Client: The target is the BRCT domain of DNA ligase from Chlamydia felis: RASASCQGKTFVITGSLEKMTRSEAEASIRNCGGKVGSSVSKSINYLVVGKDPGSKLKKAQELQIPILNESDLLKILYPN

The starting antibody Fv, numbered sequentially along each chain, is: VH: QVQLQESGAEVMKPGASVKISCKATGYTFTDYVIEWMKQRPGGGLEYIGEIFPRNGGTYYNEKFKGKATFTADTSSNTAYMQLSSLTSEDSAVYYCARGLPLIDYWGQGTTLTVSS VL: DIELTQSPATLSVTPGDSVSLSCRASQSILNYLHWYQQKSHEPPRLLIKYTVMKASGIPSRFSGSGSGTDFTLSINSVETEDFGMYFCGQNEKLPYTFGGGTKLEIK

Predicted complex (target, then binder):
């Protein structure tokens, strides 16, 4: 049974996550109704930032895109 | 504009329970977390925990497990915190705030006084 | 829990002085350090997010710097409306924590 917690939201992931692979995180986002993008733009809702993020972090800050860490993403993906 | 309106000040006796409300306006209630904080007179801020109205998920700081209980009503855009088994140590100002990704907008605070 | 230690506890200054407030974390919180201002009888107000980014409507005299464990809030040419309490807070790891505050008061 898929969650709707991510419905209507587009995520971009940068850096290495601690508890999930990038592929696992992307699949989980899609499973909860979200979309995964490849680049940071004003049209995305969130940048998920792991360890050693690249240029996407700076671009998200410049565009004022909300920045989530892995713990924040898990709140959206998995209640409790 | 984003606004969080908390319920009014409370004076309670030890052993009672109280429920503080936090009504959100000016944003999509289910897109953000509601955070709860405690501030004693002259003291710093303590994080109690949070609720995500979209899915009902909660986190409680270990110090407040069994003391605080969060709920949210998405039909009224209102979050609630219940504090149980009140003691004088619970006397404080309690804030709700909007979170995810960070705590940005705060309610006006609810003063709770617990006295005999 | 991540402890945030603010110093000094009280900073007495004259309007027009420039000041720096310190916040030190017990372990790295990367750039997940935010600054809040709390005036008497008011709720906290977000000033600086993610160490360096001014929140909407915050005067240019406020700036933030630092990384990892050592963070600074700077106020160039303090104005009378700036007096009050300043708190740092971190959201790198749950439970979120706040510093004990620095009181900025008129000399």
């Amino acid at each position: 049974r898929a969650s709707a917690s991510c419905q209507g939201k587009t995520f971009v992931i940068t850096g290495s996550l601690e508890k999930m692979t990038r592929s696992e995180a992307e699949a989980s986002i899609r499973n909860c109704g979200g979309k995964v993008g490849s680049s940071v733009s004003k049209s995305i809702n969130y940048l998920v930032v792991g360890k050693d993020p690249g240029s996407k972090l700076k671009k998200a800050q410049e565009l004022q895109i909300p920045i989530l860490n892995e713990s924040d993403l898990l709140k959206i993906l998995y209640p409790n | 504009q984003v606004q969080l309106q908390e319920s009014g000040a409370e004076v309670m006796k030890p052993g009672a329970s109280v429920k503080i409300s936090c009504k959100a306006t000016g944003y999509t209630f289910t897109d953000y977390v509601i955070e709860w904080m405690k501030q004693r007179p002259g003291g710093g801020l303590e994080y109690i925990g949070e609720i995500f109205p979209r899915n009902g998920g909660t986190y409680y700081n270990e110090k407040f497990k069994g003391k605080a209980t969060f709920t949210a009503d998405t039909s009224s855009n209102t979050a609630y915190m219940q504090l149980s088994s009140l003691t004088s140590e619970d006397s404080a100002v309690y804030y709700c705030a909007r979170g995810l990704p960070l705590i940005d907008y705060w309610g006006q605070g609810t003063t709770l006084t617990v006295s005999s | 829990d991540i402890e945030l230690t603010q110093s000094p506890a009280t900073l007495s200054v004259t309007p027009g002085d420039s000041v720096s407030l310190s916040c030190r974390a017990s372990q790295s919180i990367l750039n997940y350090l935010h600054w809040y201002q709390q005036k008497s009888h008011e709720p906290p107000r977000l000033l600086i997010k993610y160490t360096v980014m001014k929140a909407s409507g915050i005067p240019s005299r406020f700036s933030g710097s630092g990384s990892g464990t050592d963070f600074t809030l700077s106020i160039n040419s303090v104005e009378t409306e700036d007096f009050g309490m300043y708190f740092c807070g971190q959201n790198e790891k749950l439970p979120y924590t706040f510093g004990g505050g620095t009181k900025l008061e008129i000399k």

Consultant: Every structure and every shift in binding discussed here is predicted, not measured.

Client: The first step is heavy-chain Leu100 to Lys. This CDR-H3 leucine rests against the target's Leu68, Asp72 and Ile76. Should the change go into affinity maturation?

Consultant: No; it is predicted to undermine binding severely, and no reliable pose emerges. Burying a charge beside two hydrophobic residues probably costs more than pairing with Asp72 could repay.

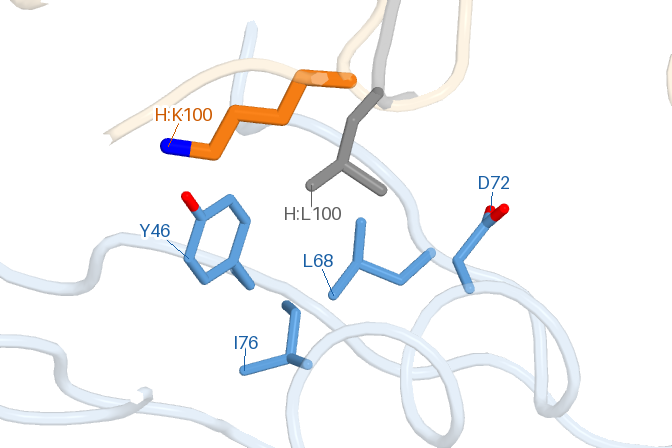
Heavy-chain Leu100 to Lys on the earlier pose, with the old side chain gray, the new one orange, and target Tyr46, Leu68, Asp72 and Ile76 blue. Here and below, any dashes link polar atoms that lie close in one sampled model; the text goes by what most predictions agree on, which may be fewer bonds.

Client: Light-chain Tyr96, in CDR-L3, hydrogen-bonds to target Lys75. Is binding worse or better with Tyr96 to Phe?

Consultant: Worse, by prediction. The variant cannot be placed confidently, but phenylalanine lacks only the hydroxyl, which suggests that the hydrogen bond matters.

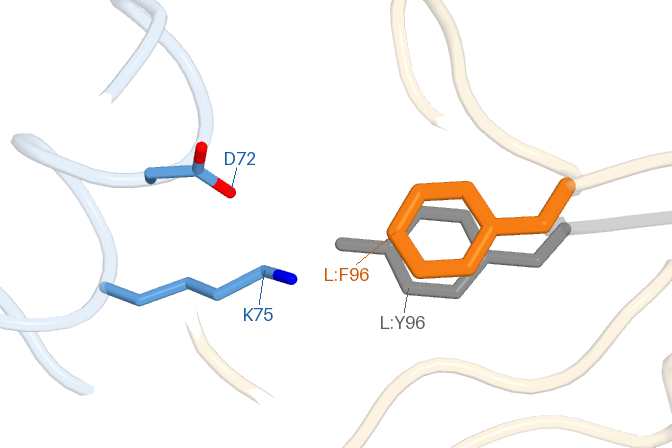
Light-chain Tyr96 to Phe, with target Asp72 and Lys75.

Client: In CDR-L1, light-chain Tyr32 lies against target Asn69. Does Tyr32 to Ile hurt binding?

Consultant: No, predicted binding is essentially unchanged, and the starting design remains our template. The antibody sits differently, with isoleucine against target Ile67, so one contact may substitute for the other.

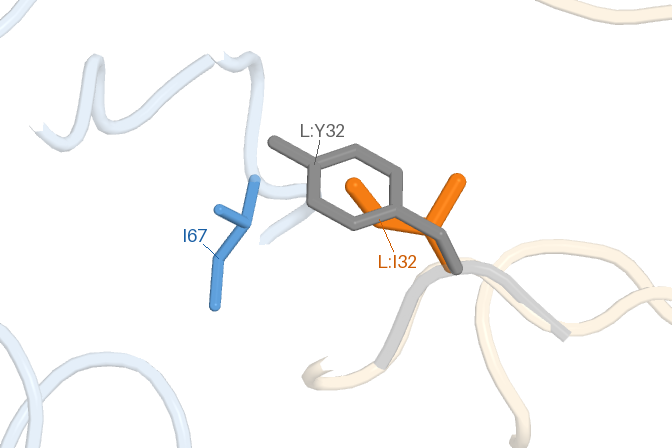
Light-chain Tyr32 to Ile beside target Ile67, with the old binder laid onto the new pose.

Client: Next come heavy-chain Arg54 to Tyr and Gly57 to Ser, in CDR-H2. The arginine touches target Ser5, hydrogen-bonds to its backbone and sits near the like-charged Lys9; the glycine grazes target Pro79 and Asn80. How is the thermodynamic favourability of binding affected?

Consultant: It is computed to go down, with no dependable pose. Losing the Ser5 contacts or restricting the loop could be responsible, but the two changes cannot be separated.

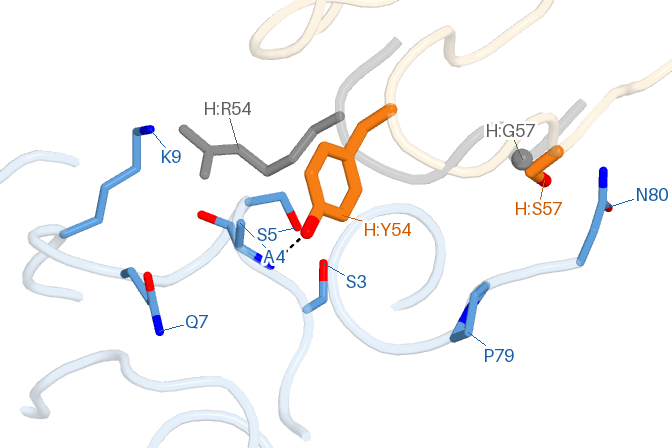
Heavy-chain Arg54 to Tyr and Gly57 to Ser, with target residues including Ser5, Lys9, Pro79 and Asn80.

Client: Back at the hydrogen bond to target Lys75, does light-chain Tyr96 to Asp weaken the interaction?

Consultant: Yes, the predicted interaction weakens greatly, and the geometry is uncertain. An acid looks a natural partner for lysine, but aspartate is much shorter than tyrosine. Together with the phenylalanine result, this suggests that both reach and hydroxyl count.

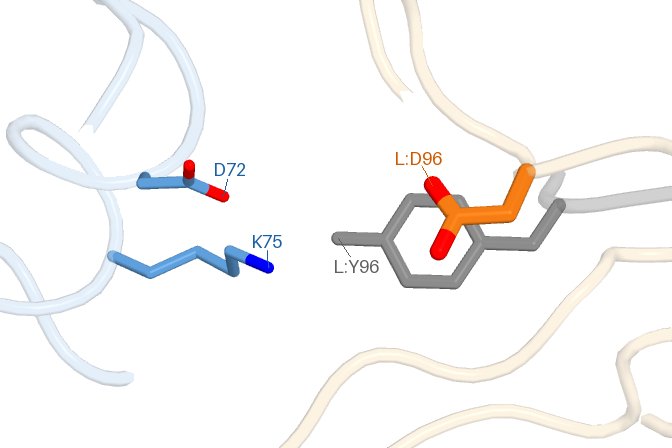
Light-chain Tyr96 to Asp, with target Asp72 and Lys75.

Client: Should heavy-chain Leu100 to Asn be taken forward, replacing the side chain that meets target Leu68, Asp72 and Ile76?

Consultant: No; expected binding falls sharply, without a trustworthy pose. Asparagine is close to leucine in size, so its polarity is the likelier problem on this largely greasy patch.

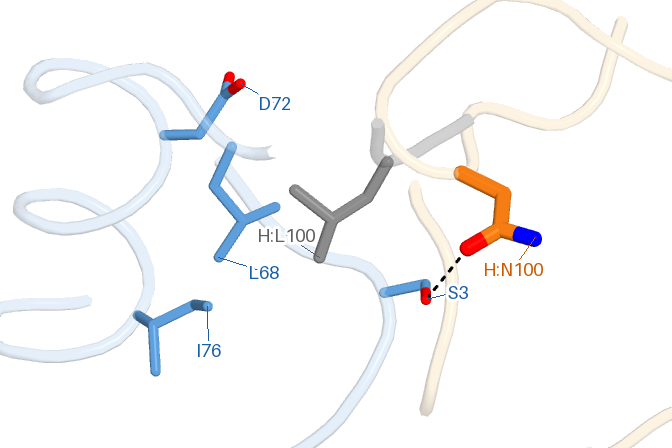
Heavy-chain Leu100 to Asn, with target Ser3, Leu68, Asp72 and Ile76.

Client: Heavy-chain Asp31, in CDR-H1, forms a salt bridge with target Lys9, while light-chain Lys49, in the framework, has no stable target contact. Is binding worse or better with Asp31 to Trp plus Lys49 to His?

Consultant: Far worse in the prediction, which settles on no clear pose. Trading a salt bridge for a bulky ring is a plausible cause, though the framework change may contribute.

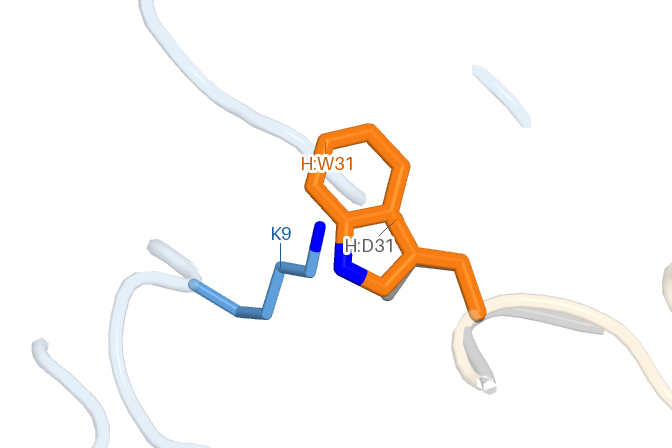
Heavy-chain Asp31 to Trp on the earlier pose, with target Lys9.

Client: Light-chain Leu94, in CDR-L3, only brushes target Ser71 and Lys75. Does Leu94 to Phe hurt binding?

Consultant: Yes, predicted binding suffers badly, and no convincing pose appears. Such light contacts don't explain the loss; perhaps the larger, rigid ring has no room.

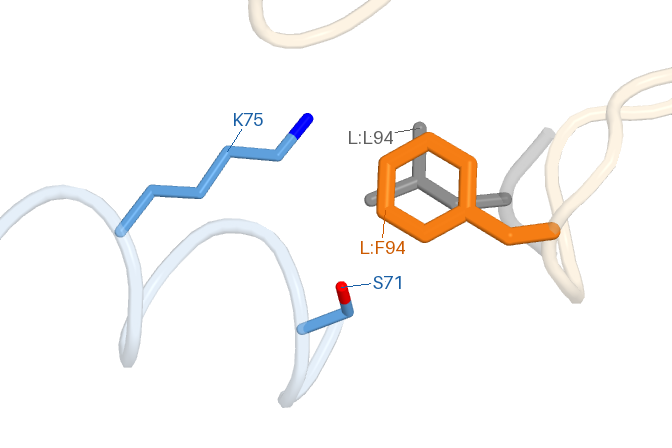
Light-chain Leu94 to Phe, with target Ser71 and Lys75.

Client: This step pairs heavy-chain Asn55 to Val with Leu100 to Tyr. The CDR-H2 asparagine hydrogen-bonds to the backbone of target Lys75 and touches Pro79; the leucine meets target Leu68, Asp72 and Ile76. What happens to the favourability of binding?

Consultant: It is predicted to drop steeply, leaving the pose unresolved. Valine's side chain cannot make that hydrogen bond, and tyrosine may crowd the leucine's site. Either could be responsible.

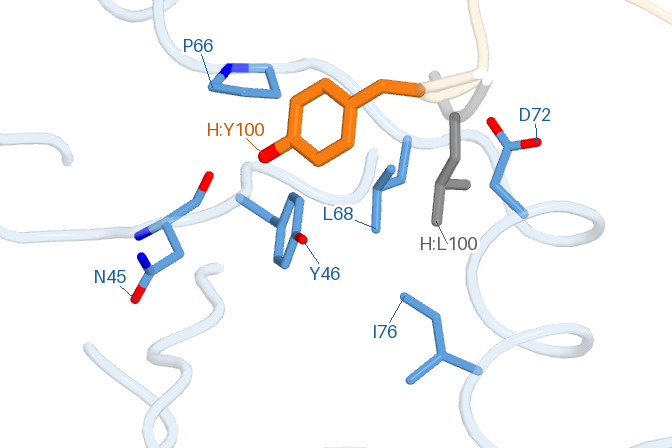
Heavy-chain Leu100 to Tyr on the earlier pose, with target residues including Tyr46, Leu68, Asp72 and Ile76.

Client: Light-chain Asn31 skims target Gln61, and its neighbour Tyr32 leans on target Asn69. Do Asn31 to Leu and Tyr32 to Phe together weaken the interaction?

Consultant: No, the modelled interaction tightens, and this becomes the template. The pose shifts, with Leu31 against target Leu57 and Phe32 across Ile67, Leu68 and Asn69. Added hydrophobic contact probably helps, though neither change can be credited alone.

Elsewhere, heavy-chain Asn55 gains a hydrogen bond to the backbone of target Pro79, and light-chain Tyr50 and Met53 settle against target Ile67 and Gln64, respectively. In exchange, heavy-chain Asp31 loses its salt bridge, and heavy-chain Glu50 and Phe52 lose packing against target Lys75 and Ile76.

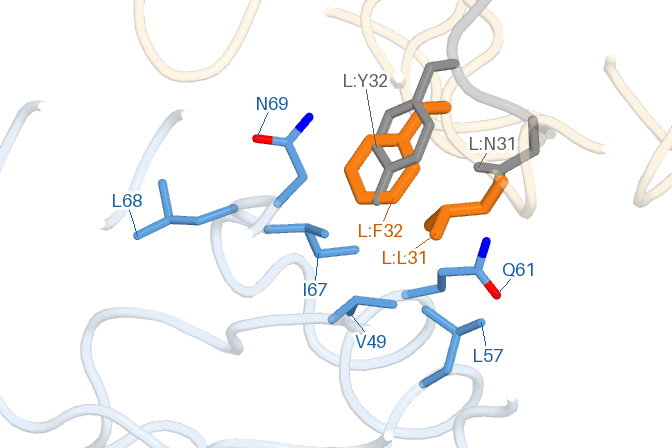
Light-chain Asn31 to Leu and Tyr32 to Phe, with target Val49, Leu57, Gln61, Ile67, Leu68 and Asn69.

Client: Light-chain Phe32 now covers target Ile67, Leu68 and Asn69, while light-chain Lys54, in CDR-L2, hardly reaches target Gln64. Should Phe32 to Lys with Lys54 to Thr go into maturation?

Consultant: No; the pair is predicted to damage binding heavily, and its placement is unreliable. Position 32 has accommodated tyrosine, isoleucine and phenylalanine, so a charge there is the main suspect, although the threonine's effect is not isolated.

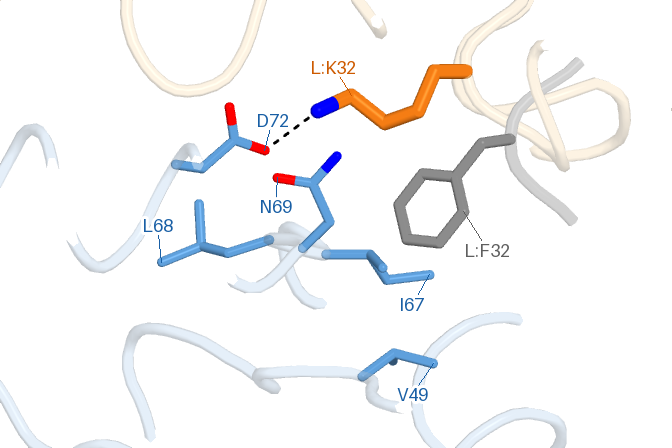
Light-chain Phe32 to Lys, with target Val49, Ile67, Leu68, Asn69 and Asp72.

Client: In this template, heavy-chain Leu100 contacts target Asp72. Light-chain Tyr50, in CDR-L2, rests on target Ile67 and hydrogen-bonds to its backbone. Is binding worse or better with Leu100 to Ile and Tyr50 to Phe?

Consultant: Worse, as modelled. Ile100 meets target Lys75 instead. Phe50 stays against Ile67 without that hydrogen bond and makes a backbone hydrogen bond with target Gln61. Isoleucine's earlier branching may fit less well, but the cost could come from either change.

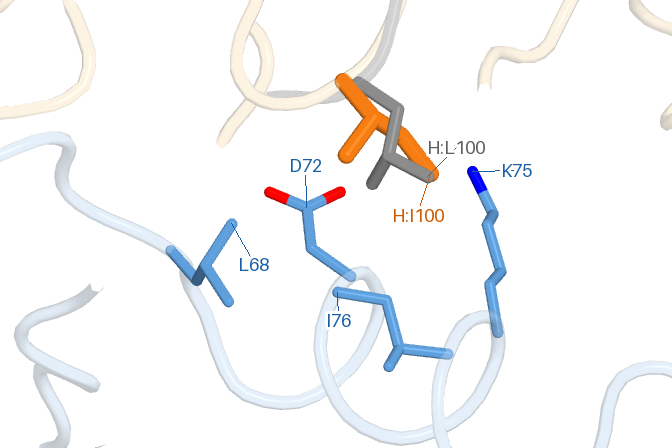
Heavy-chain Leu100 to Ile, with target Leu68, Asp72, Lys75 and Ile76.

Client: Heavy-chain Arg54 currently lies against target Pro79. Does Arg54 to Gly hurt binding?

Consultant: No, it is predicted to help, and it joins the template. Glycine only grazes target Ala4, but heavy-chain Asp31 recovers its salt bridge to target Lys9 and heavy-chain Leu100 regains target Ile76, while heavy-chain Asn55 loses its bond to Pro79. Removing a bulky, positive side chain may let the neighbouring loops seat better. The earlier tyrosine kept the bulk, though it came with another change.

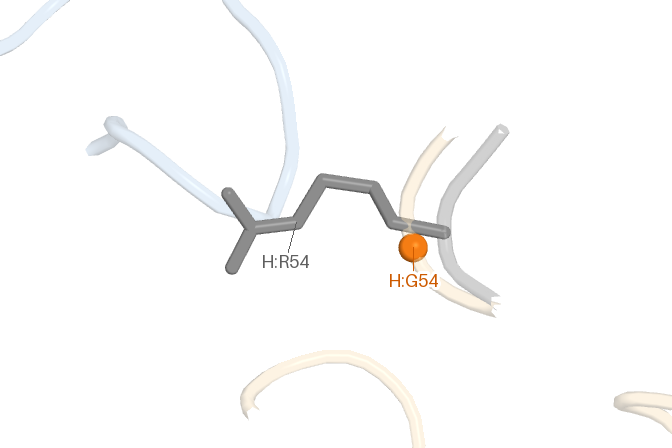
Heavy-chain Arg54 to Gly, with the old binder laid onto the new pose and no target residue close enough to draw.

Client: How does light-chain Tyr50 to Glu affect the favourability of binding? The tyrosine still touches target Ile67 and bonds to its backbone.

Consultant: Computed favourability rises greatly, making this the template. Glutamate scarcely touches Ile67, while heavy-chain Pro101 now presses against target Ile67 and Leu68. Light-chain Met53 loses target Gln64, and light-chain Glu92 loses its backbone hydrogen bond with target Asn69. No new salt bridge appears, so removing the ring may let CDR-H3 settle closer, though the contacts don't fully explain so large a gain.

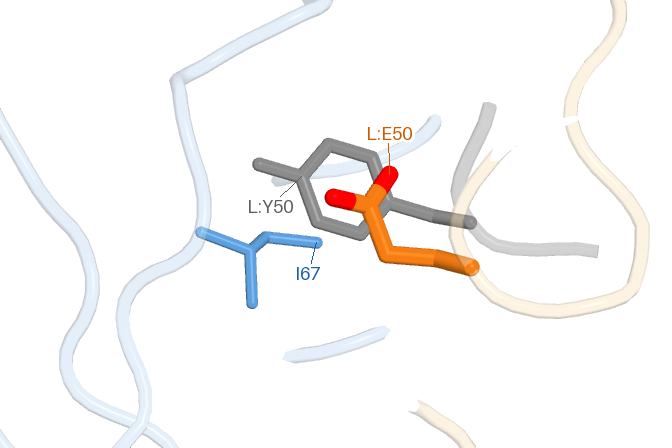
Light-chain Tyr50 to Glu, with target Ile67.

Client: Heavy-chain Phe52, in CDR-H2, now sits against target Ser5, Lys75 and Ile76. Does Phe52 to Tyr weaken the interaction?

Consultant: No, the predicted interaction is essentially unaffected, and the template keeps phenylalanine. Tyrosine loses Ser5 but holds Lys75 and Ile76, suggesting that the shared ring does the work.

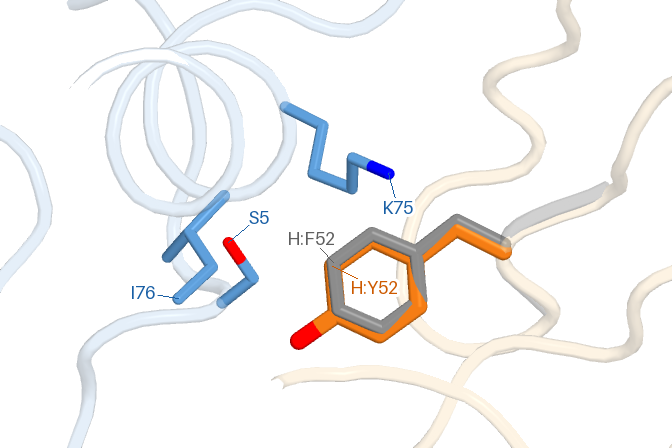
Heavy-chain Phe52 to Tyr, with target Ser5, Lys75 and Ile76.

Client: Light-chain Asn91, in CDR-L3, makes a backbone hydrogen bond with target Asn69. Should Asn91 to Lys go forward?

Consultant: No; it is expected to undermine binding. That bond survives, light-chain Glu92 regains its own to Asn69, and light-chain Glu50 gains packing against target Ile67, so the contacts don't account for the loss.

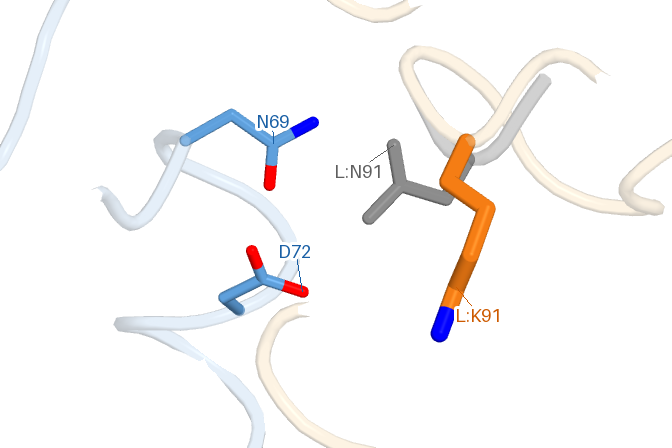
Light-chain Asn91 to Lys, with target Asn69 and Asp72.

Client: Which design is best overall?

Consultant: The one carrying heavy-chain Arg54 to Gly and light-chain Asn31 to Leu, Tyr32 to Phe and Tyr50 to Glu. It is predicted to bind far better than the start, with a confidently modelled interface: VH: QVQLQESGAEVMKPGASVKISCKATGYTFTDYVIEWMKQRPGGGLEYIGEIFPGNGGTYYNEKFKGKATFTADTSSNTAYMQLSSLTSEDSAVYYCARGLPLIDYWGQGTTLTVSS VL: DIELTQSPATLSVTPGDSVSLSCRASQSILLFLHWYQQKSHEPPRLLIKETVMKASGIPSRFSGSGSGTDFTLSINSVETEDFGMYFCGQNEKLPYTFGGGTKLEIK

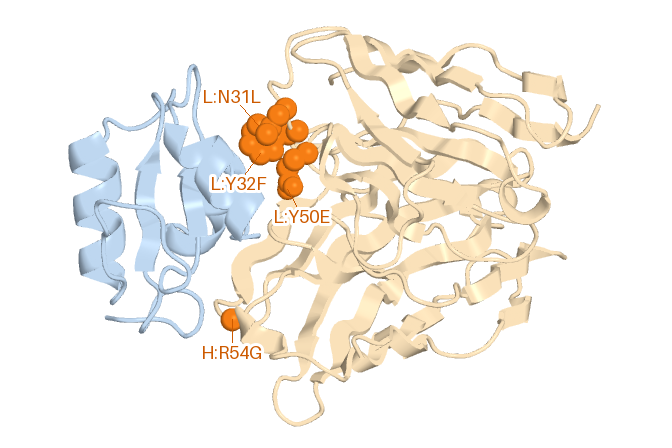
The whole final complex, with the target pale blue, the binder pale orange and the side chains that differ from the start as orange spheres.

Client: What does this target want from a binder?

Consultant: The predictions favor nonpolar side chains over its hydrophobic surface: light-chain Leu31 on target Leu57, light-chain Phe32 on Val49 and Ile67 through Asn69, heavy-chain Pro101 on Ile67 and Leu68, and heavy-chain Leu100 on Ile76 and the adjacent Asp72. Either phenylalanine or tyrosine serves at heavy-chain 52.

They also favor well-placed polar partners. Target Lys75 takes a salt bridge from heavy-chain Glu50, a hydrogen bond from light-chain Tyr96 and another, to its backbone, from heavy-chain Asn55. Heavy-chain Asp31 pairs with target Lys9, and light-chain Lys93 with target Glu18. Glycine at heavy-chain 54 and glutamate at light-chain 50 are preferred despite little direct contact, perhaps because they let other residues fit.

They argue against lysine or asparagine at heavy-chain 100, replacing light-chain Tyr96, phenylalanine at light-chain 94 and lysine at light-chain 91. With less certainty, since the changes come in pairs, they also discourage a charge at light-chain 32 and giving up heavy-chain Asp31 or Asn55.